# Mutating a minibinder against the flagellar chaperone FliS

The target was the flagellar secretion chaperone FliS from Nitrospirota.

Target sequence: MTNHSGANPYQHDQISSADPVELIVLLYDGAIQRIKYASQEMVKGNHLASGIALYRALAILAELRKSLNMQDGGEVAVNLDRLYLFMHEELVKGNLERKPERLDKVLPMLSDFREAWVEIANQAKTAAAAAASAARAGAAAYRGASEPAGLAIKA

Starting binder, 77 residues: SDEEELALELYRQLLRKFGKRNGVDLTEEEIDAIVKAIGIKEIVRRVKEMIRQALNSPEIRKKRGKKIDKLFKKWLD

A model of the two together, with the target as the first chain:
């Protein structure tokens, strides 16, 4: 009889230590998805569906802006705020003018910064992989003492 | 609220992704139990804190984002 009556401490602890940058990527993906959908629906003339999706994208941008530390975040925080404000203004204007090209213009901005966020997350992973590779380099030093076919073993 | 709905959606996605990454395939029932045990107000607080940590992270301030500076020049006047 398996008795797991308590909370799941694995999930709680693991999420608490999750890389927060991954959450930013999820937010950007959520905004991108909604803006794409809104643009498609606007082309079809489905202005209610388009407006609802845009409202959700604007809510994501508002959350990003509210989370900026404008006092301690320096020029990066100020520039991110300016960026999100510009996106907000383009989305609102695109909705009012019913011009999907304004919505589509915001997408490469979000995609570019999303890629930058992903790269930041990957640099942390690459550093961990380099540390693991350095541990395997100790095995390479061992290989130097006797070198039958160490490379083939690795493959 | 919109804030609560967004936070819940994000937190559920994190649970799925983190579970898969650690070899634990969470069922939707397990995710529901975790979310209920934590409560929506605490989930909102956690999500907001994670967003703040990411946006104000040392990696961004320490030029991990040389690409970020380049993008600011590309998209801001």

Every structure and outcome described here came from a model's prediction, and none was measured in an experiment.

## F72H

The first mutant changed F72, in the binder's fourth helix, which lay against the target's V76, N79, L80 and F113. According to the prediction, F72H made the binder worse at holding the target.

Histidine touched the target's N79 and L83 but lost V76, L80 and F113. Its smaller, more polar ring probably suited this largely hydrophobic patch less well. The starting design remained the running best.

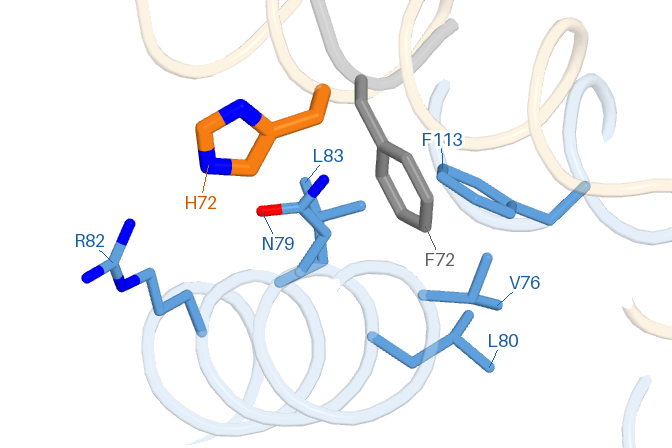
F72H, with the old side chain in gray, the new one in orange, and target residues including V76, N79, L80 and F113 in blue. Only one of the repeated predictions is pictured each time, with dashes for its possible hydrogen bonds; the description keeps to bonds found in a majority of the models.

## I51F

I51, in the binder's third helix, nestled among the target's L23, I24, L27 and S67. For the I51F variant, the predicted strength of binding shrank sharply.

The binder could not be placed reliably, leaving no new contacts to inspect. Phenylalanine is also hydrophobic, so its bulk and rigid shape were the likelier problem.

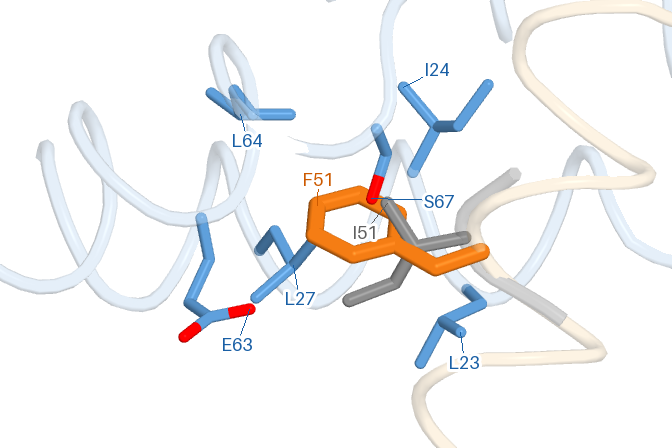
I51F among the target's L23, I24, L27 and S67.

## L76Y

Near the binder's C terminus, L76 rested on the target's N79, R82 and L83. Taken on its own, L76Y appeared to disfavor binding in the model.

Tyrosine kept the contact with the target's R82 and hydrogen-bonded to the backbone of L83. That bond apparently did not repay the loss of leucine's packing.

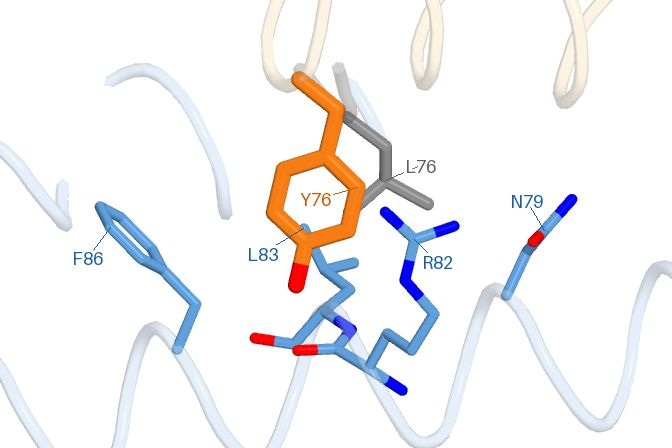
L76Y beside the target's N79, R82, L83 and F86.

## L10I/I34L

L10, in the binder's first helix, touched the target's L23, L26 and L27, while I34, in its second, had no consistent partner. Computed binding strength for L10I/I34L seemed lower than for the running best.

I10 reached the same leucines, but the binder's E3 lost its salt bridge to the target's K66, and its Q53 left the target's P20. Altered side-chain branching may have nudged the helices, though neither mutation could be singled out.

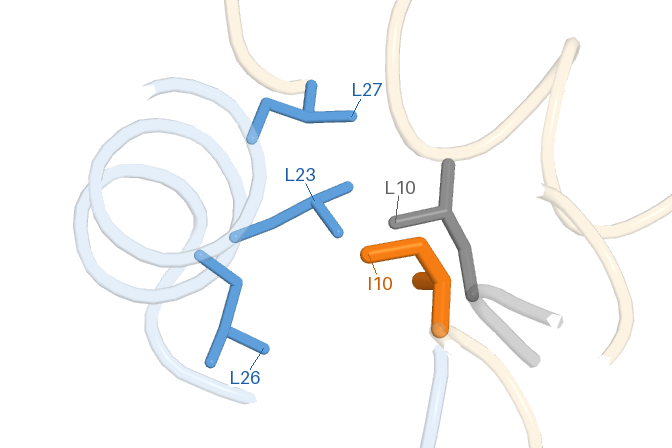
L10I against the target's L23, L26 and L27.

## L76H

Histidine was next to replace the binder's L76, the neighbor of the target's N79, R82 and L83. The L76H substitution reduced predicted affinity for the target.

H76 made no lasting contact. Together with the tyrosine result, this suggested that an aliphatic side chain suited the spot better than a ring carrying polar atoms.

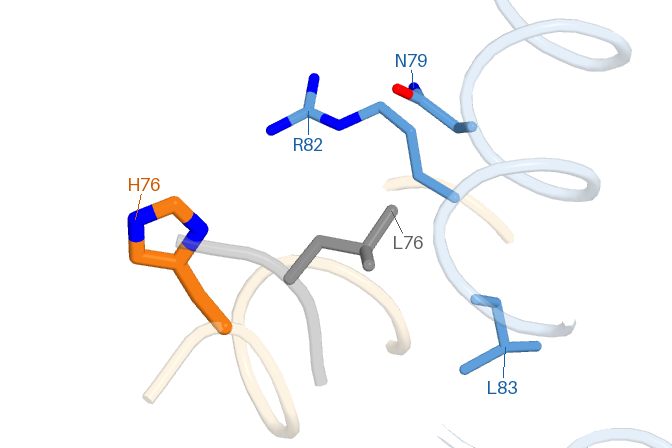
L76H near the target's N79, R82 and L83.

## I34S/A54I

This mutant changed the binder's I34, which had no regular target contact, and A54, which sat against the target's P20, V21 and I24. According to the prediction, I34S/A54I made the binder far worse at holding the target.

S34 hydrogen-bonded to the target's H12, and I54 added the target's W117 to alanine's partners, so the new contacts did not explain the drop. Isoleucine may have crowded a tight site, or serine may have weakened the binder's own fold.

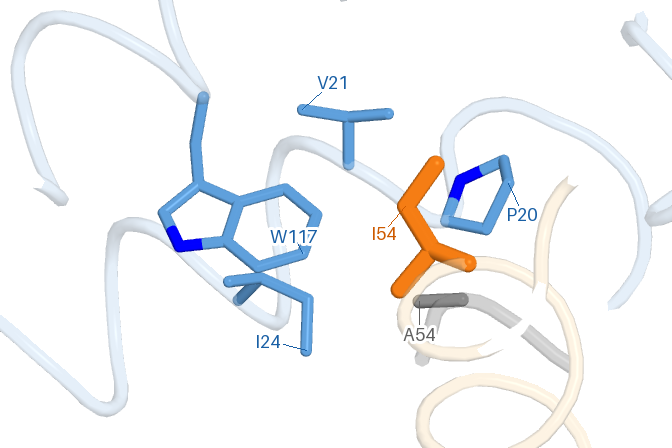
A54I with the target's P20, V21, I24 and W117.

## K17E

K17, in the binder's first helix, formed a salt bridge with the target's E22. For the K17E variant, the modelled strength of binding shrank.

Glutamate found no stable partner. Reversing the charge removed the bridge and probably made this part of the helix a poorer match for the acidic surface opposite.

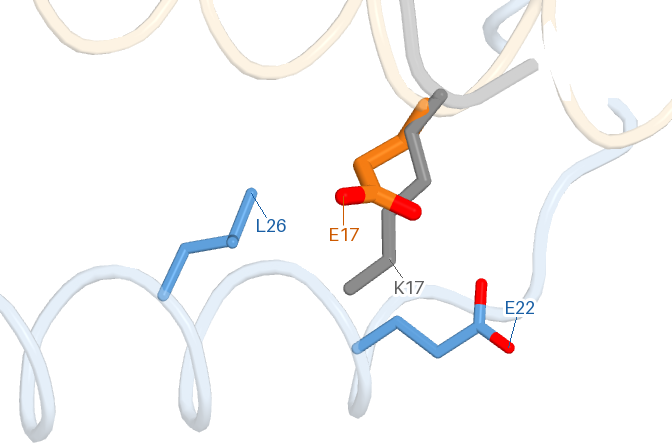
K17E near the target's E22 and L26.

## I68V/K74Q

In the binder's fourth helix, I68 touched the target's F113, and K74 formed a salt bridge with the target's D112. Taken as a pair, I68V/K74Q appeared to disfavor binding in the prediction.

The shorter valine no longer held any contact, and the neutral glutamine only grazed D112. Lost packing, lost charge pairing or both could have been responsible.

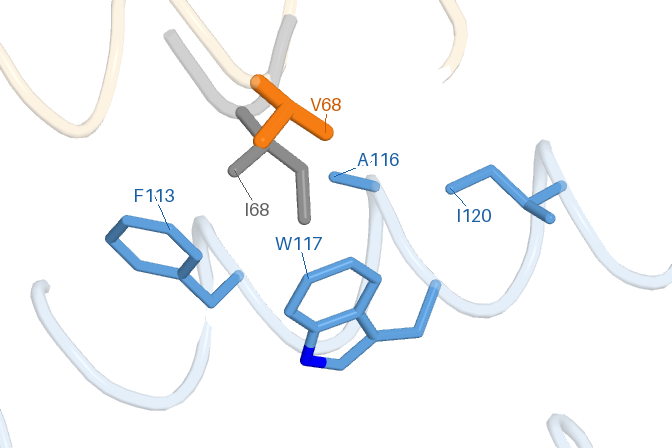
I68V with the target's F113, A116, W117 and I120.

## D2L

At the binder's N-terminal end, D2 leaned on the target's Y55 and hydrogen-bonded to it. Predicted binding strength for D2L seemed about level with the running best.

Leucine lay against the target's Y55, R56 and A59, perhaps trading the hydrogen bond for packing of similar worth. The mutation was not kept.

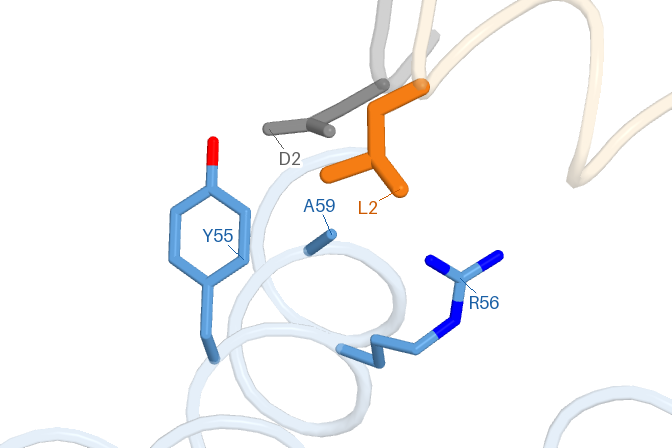
D2L beside the target's Y55, R56 and A59.

## I51Y

This mutant returned to the binder's I51, set among the target's L23, I24, L27 and S67. The I51Y substitution greatly reduced computed affinity for the target.

As with phenylalanine, no trustworthy arrangement of the complex emerged. Both results pointed to a site with room for isoleucine but not for an aromatic ring.

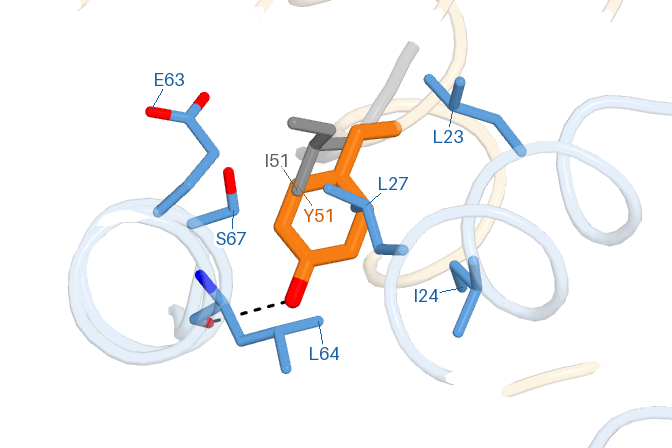
I51Y among the target's L23, I24, L27 and S67.

## F72V

Valine replaced the binder's F72, whose ring met the target's V76, N79, L80 and F113. According to the prediction, F72V left the binder worse at holding the target.

Valine retained the target's N79, L80 and F113 and gained L83, but missed V76. Being hydrophobic was apparently not enough, and in this pose the larger ring may have filled the space better.

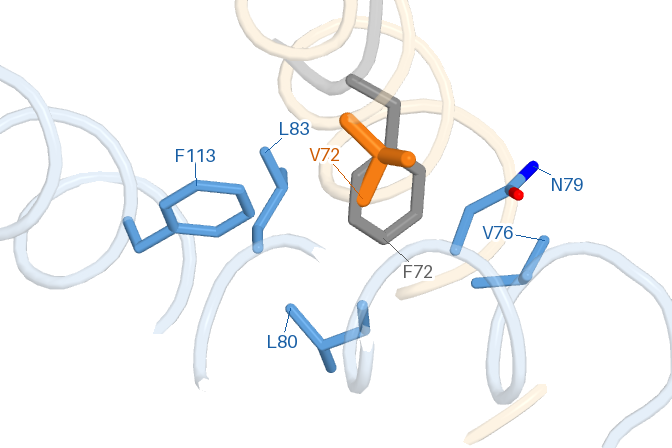
F72V with the target's V76, N79, L80, L83 and F113.

## R64L

R64, in the binder's fourth helix, only brushed the target's I120. For the R64L variant, the predicted strength of binding grew.

Leucine settled onto the target's W117 and I120, probably covering that nonpolar surface better than a charged arginine could. Farther along the helix, the binder's F72 shifted from the target's V76 and L80 to R82 and L83, and its L76 reached the target's F86. This mutant became the running best, and R64L was carried forward.

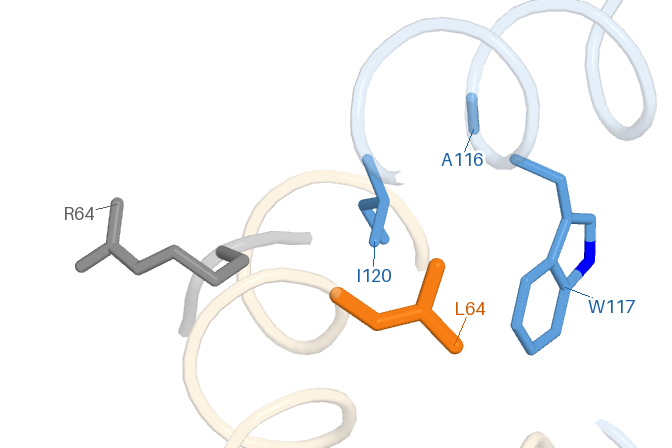
R64L by the target's A116, W117 and I120, with the old binder laid onto the new pose.

## R21Y/A54D

In the new running best, the binder's R21 formed a salt bridge with the target's D19, and its A54 touched the target's P20, V21 and I24. Taken together, R21Y/A54D appeared to disfavor binding strongly in the model.

Y21 had no persistent contact. D54 touched the target's V21 and I24 and hydrogen-bonded to the V21 backbone, but it lost P20, as did the binder's M50 and Q53. Both mutants that enlarged A54 fared very poorly, hinting at a need for a small residue, although each carried another mutation and this one also gave up a salt bridge.

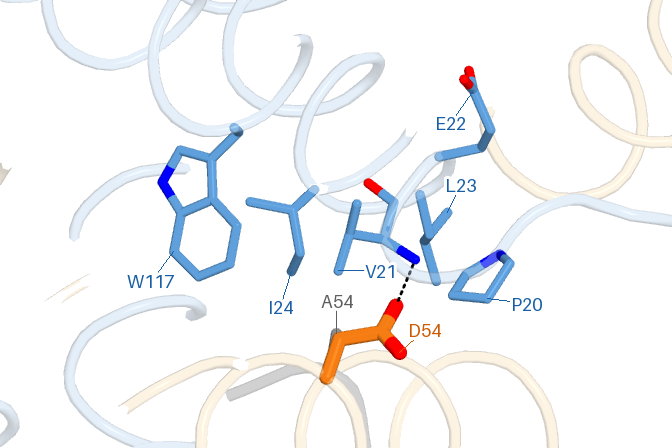
A54D near the target's P20, V21, I24 and W117.

## N22Y

N22, in the binder's first helix, had no regular contact with the target. Computed binding strength for N22Y seemed lower than for the running best.

Tyrosine merely skimmed the target's A128, and the contacts offered no clear reason for the decline.

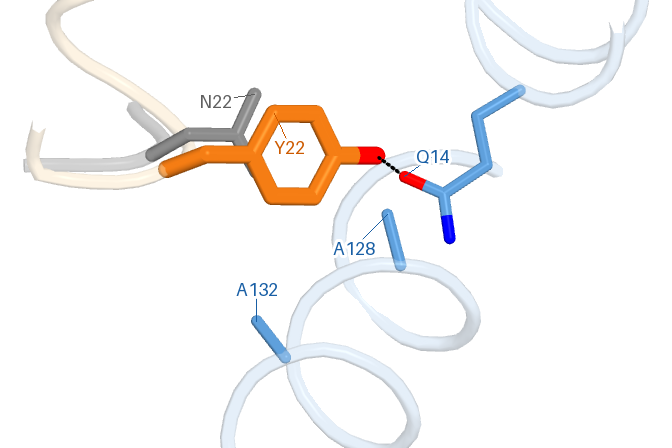
N22Y with the target's Q14, A128 and A132, the old binder superimposed on the new pose.

## L55Q/F72K

The binder's L55, in the third helix, was surrounded by the target's I24, L64, S67, L68 and W117, while its F72 now touched the target's N79, R82 and L83. The L55Q/F72K substitutions were roughly neutral with respect to predicted affinity.

Glutamine kept much of the packing and hydrogen-bonded to the target's S67, Y84 and L64 backbone. Lysine touched the target's N79 but sat near the similarly charged R82. The new bonds may have offset that repulsion, or F72 may have mattered less since its shift. Neither mutation was kept.

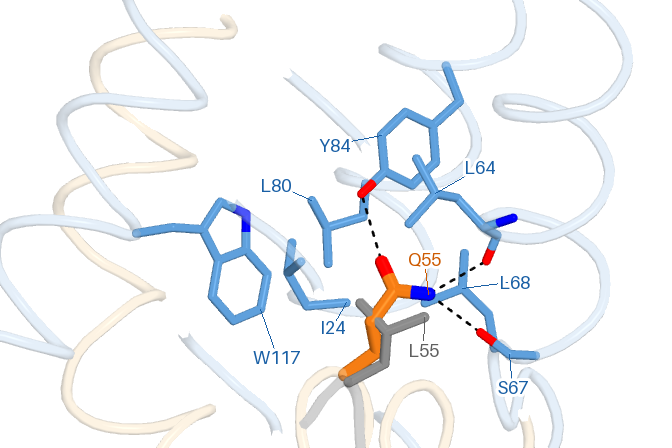
L55Q among the target's L64, S67, L68, Y84 and W117.

## N56E

N56, in the binder's third helix, touched the target's N69 and hydrogen-bonded to the backbone of S67 and N69. According to the prediction, N56E made the binder far worse at holding the target.

Glutamate kept none of these contacts, and the binder's adjacent L55 lost the target's L64. Asparagine's amide can donate hydrogen bonds to backbone carbonyls and the longer, charged glutamate cannot, which likely explained the loss.

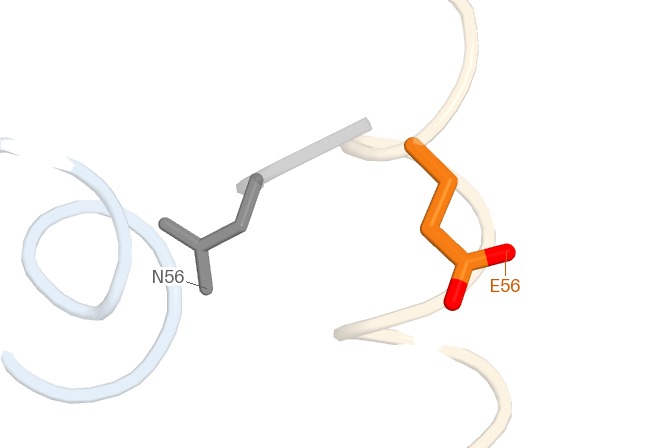
N56E, with the old binder laid onto the new pose and no target residue near enough to draw.

## F18K/N22Y

In the binder's first helix, F18 lay on the target's Q14, I15 and A18, while N22 had no steady partner. For the F18K/N22Y variant, the predicted strength of binding grew.

K18 formed a salt bridge with the target's D19, and Y22 rested on the target's L151, although the binder's K17 lost its bridge to the target's E22. Since N22Y alone had been unfavorable, adding F18K made the difference, plausibly by complementing the acidic surface. F18K was never tried alone, so it may or may not have needed the tyrosine. Both mutations were kept.

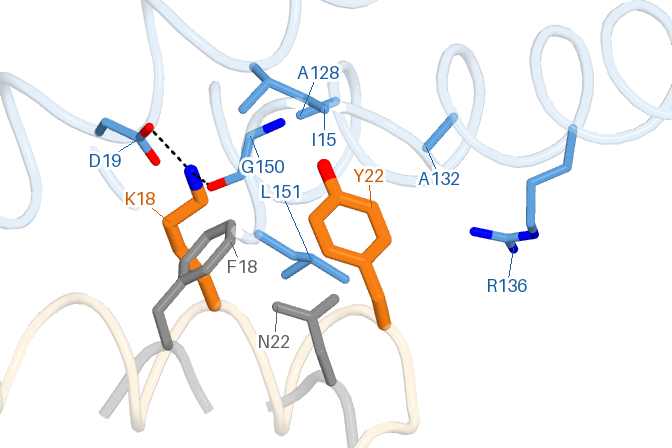
F18K/N22Y with target residues including I15, D19, A128 and L151.

## F18K/N22Y/R64L and what FliS wants from a binder

The best design overall combined F18K, N22Y and R64L. It was predicted to bind far better than the start, with a confidently modelled interface.

Final binder: SDEEELALELYRQLLRKKGKRYGVDLTEEEIDAIVKAIGIKEIVRRVKEMIRQALNSPEIRKKLGKKIDKLFKKWLD

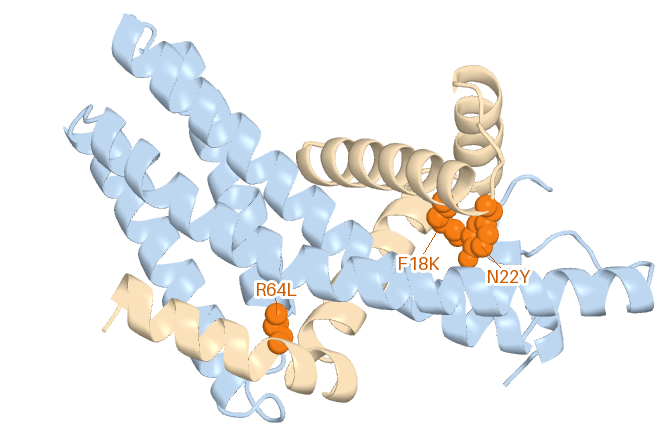
The whole final complex, with the target in pale blue, the binder in pale orange and the side chains that differ from the start as orange spheres.

The predictions favored a closely fitting third helix against the target's P20, I24, L27 and S67. That meant isoleucine at binder position 51, asparagine at 56 to bond with the target's backbone, and probably a residue as small as alanine at 54. Position 55 kept its leucine, though a hydrogen-bonding glutamine was tolerated alongside F72K.

On the binder's fourth helix, they favored leucine at 64 against the target's W117 and I120, phenylalanine over histidine or valine at 72, and leucine at 76. The binder's I68 and K74, changed only as a pair, were better left alone. On its first helix, they favored positive side chains facing the target's D19 and E22, including lysine at 18 accompanied by tyrosine at 22.

The binder changes that the predictions most discouraged were aromatic rings at 51, glutamate at 56 and the paired mutations that enlarged 54. Smaller predicted penalties came with polar rings at 76, a negative charge at 17, and tyrosine at 22 without lysine at 18.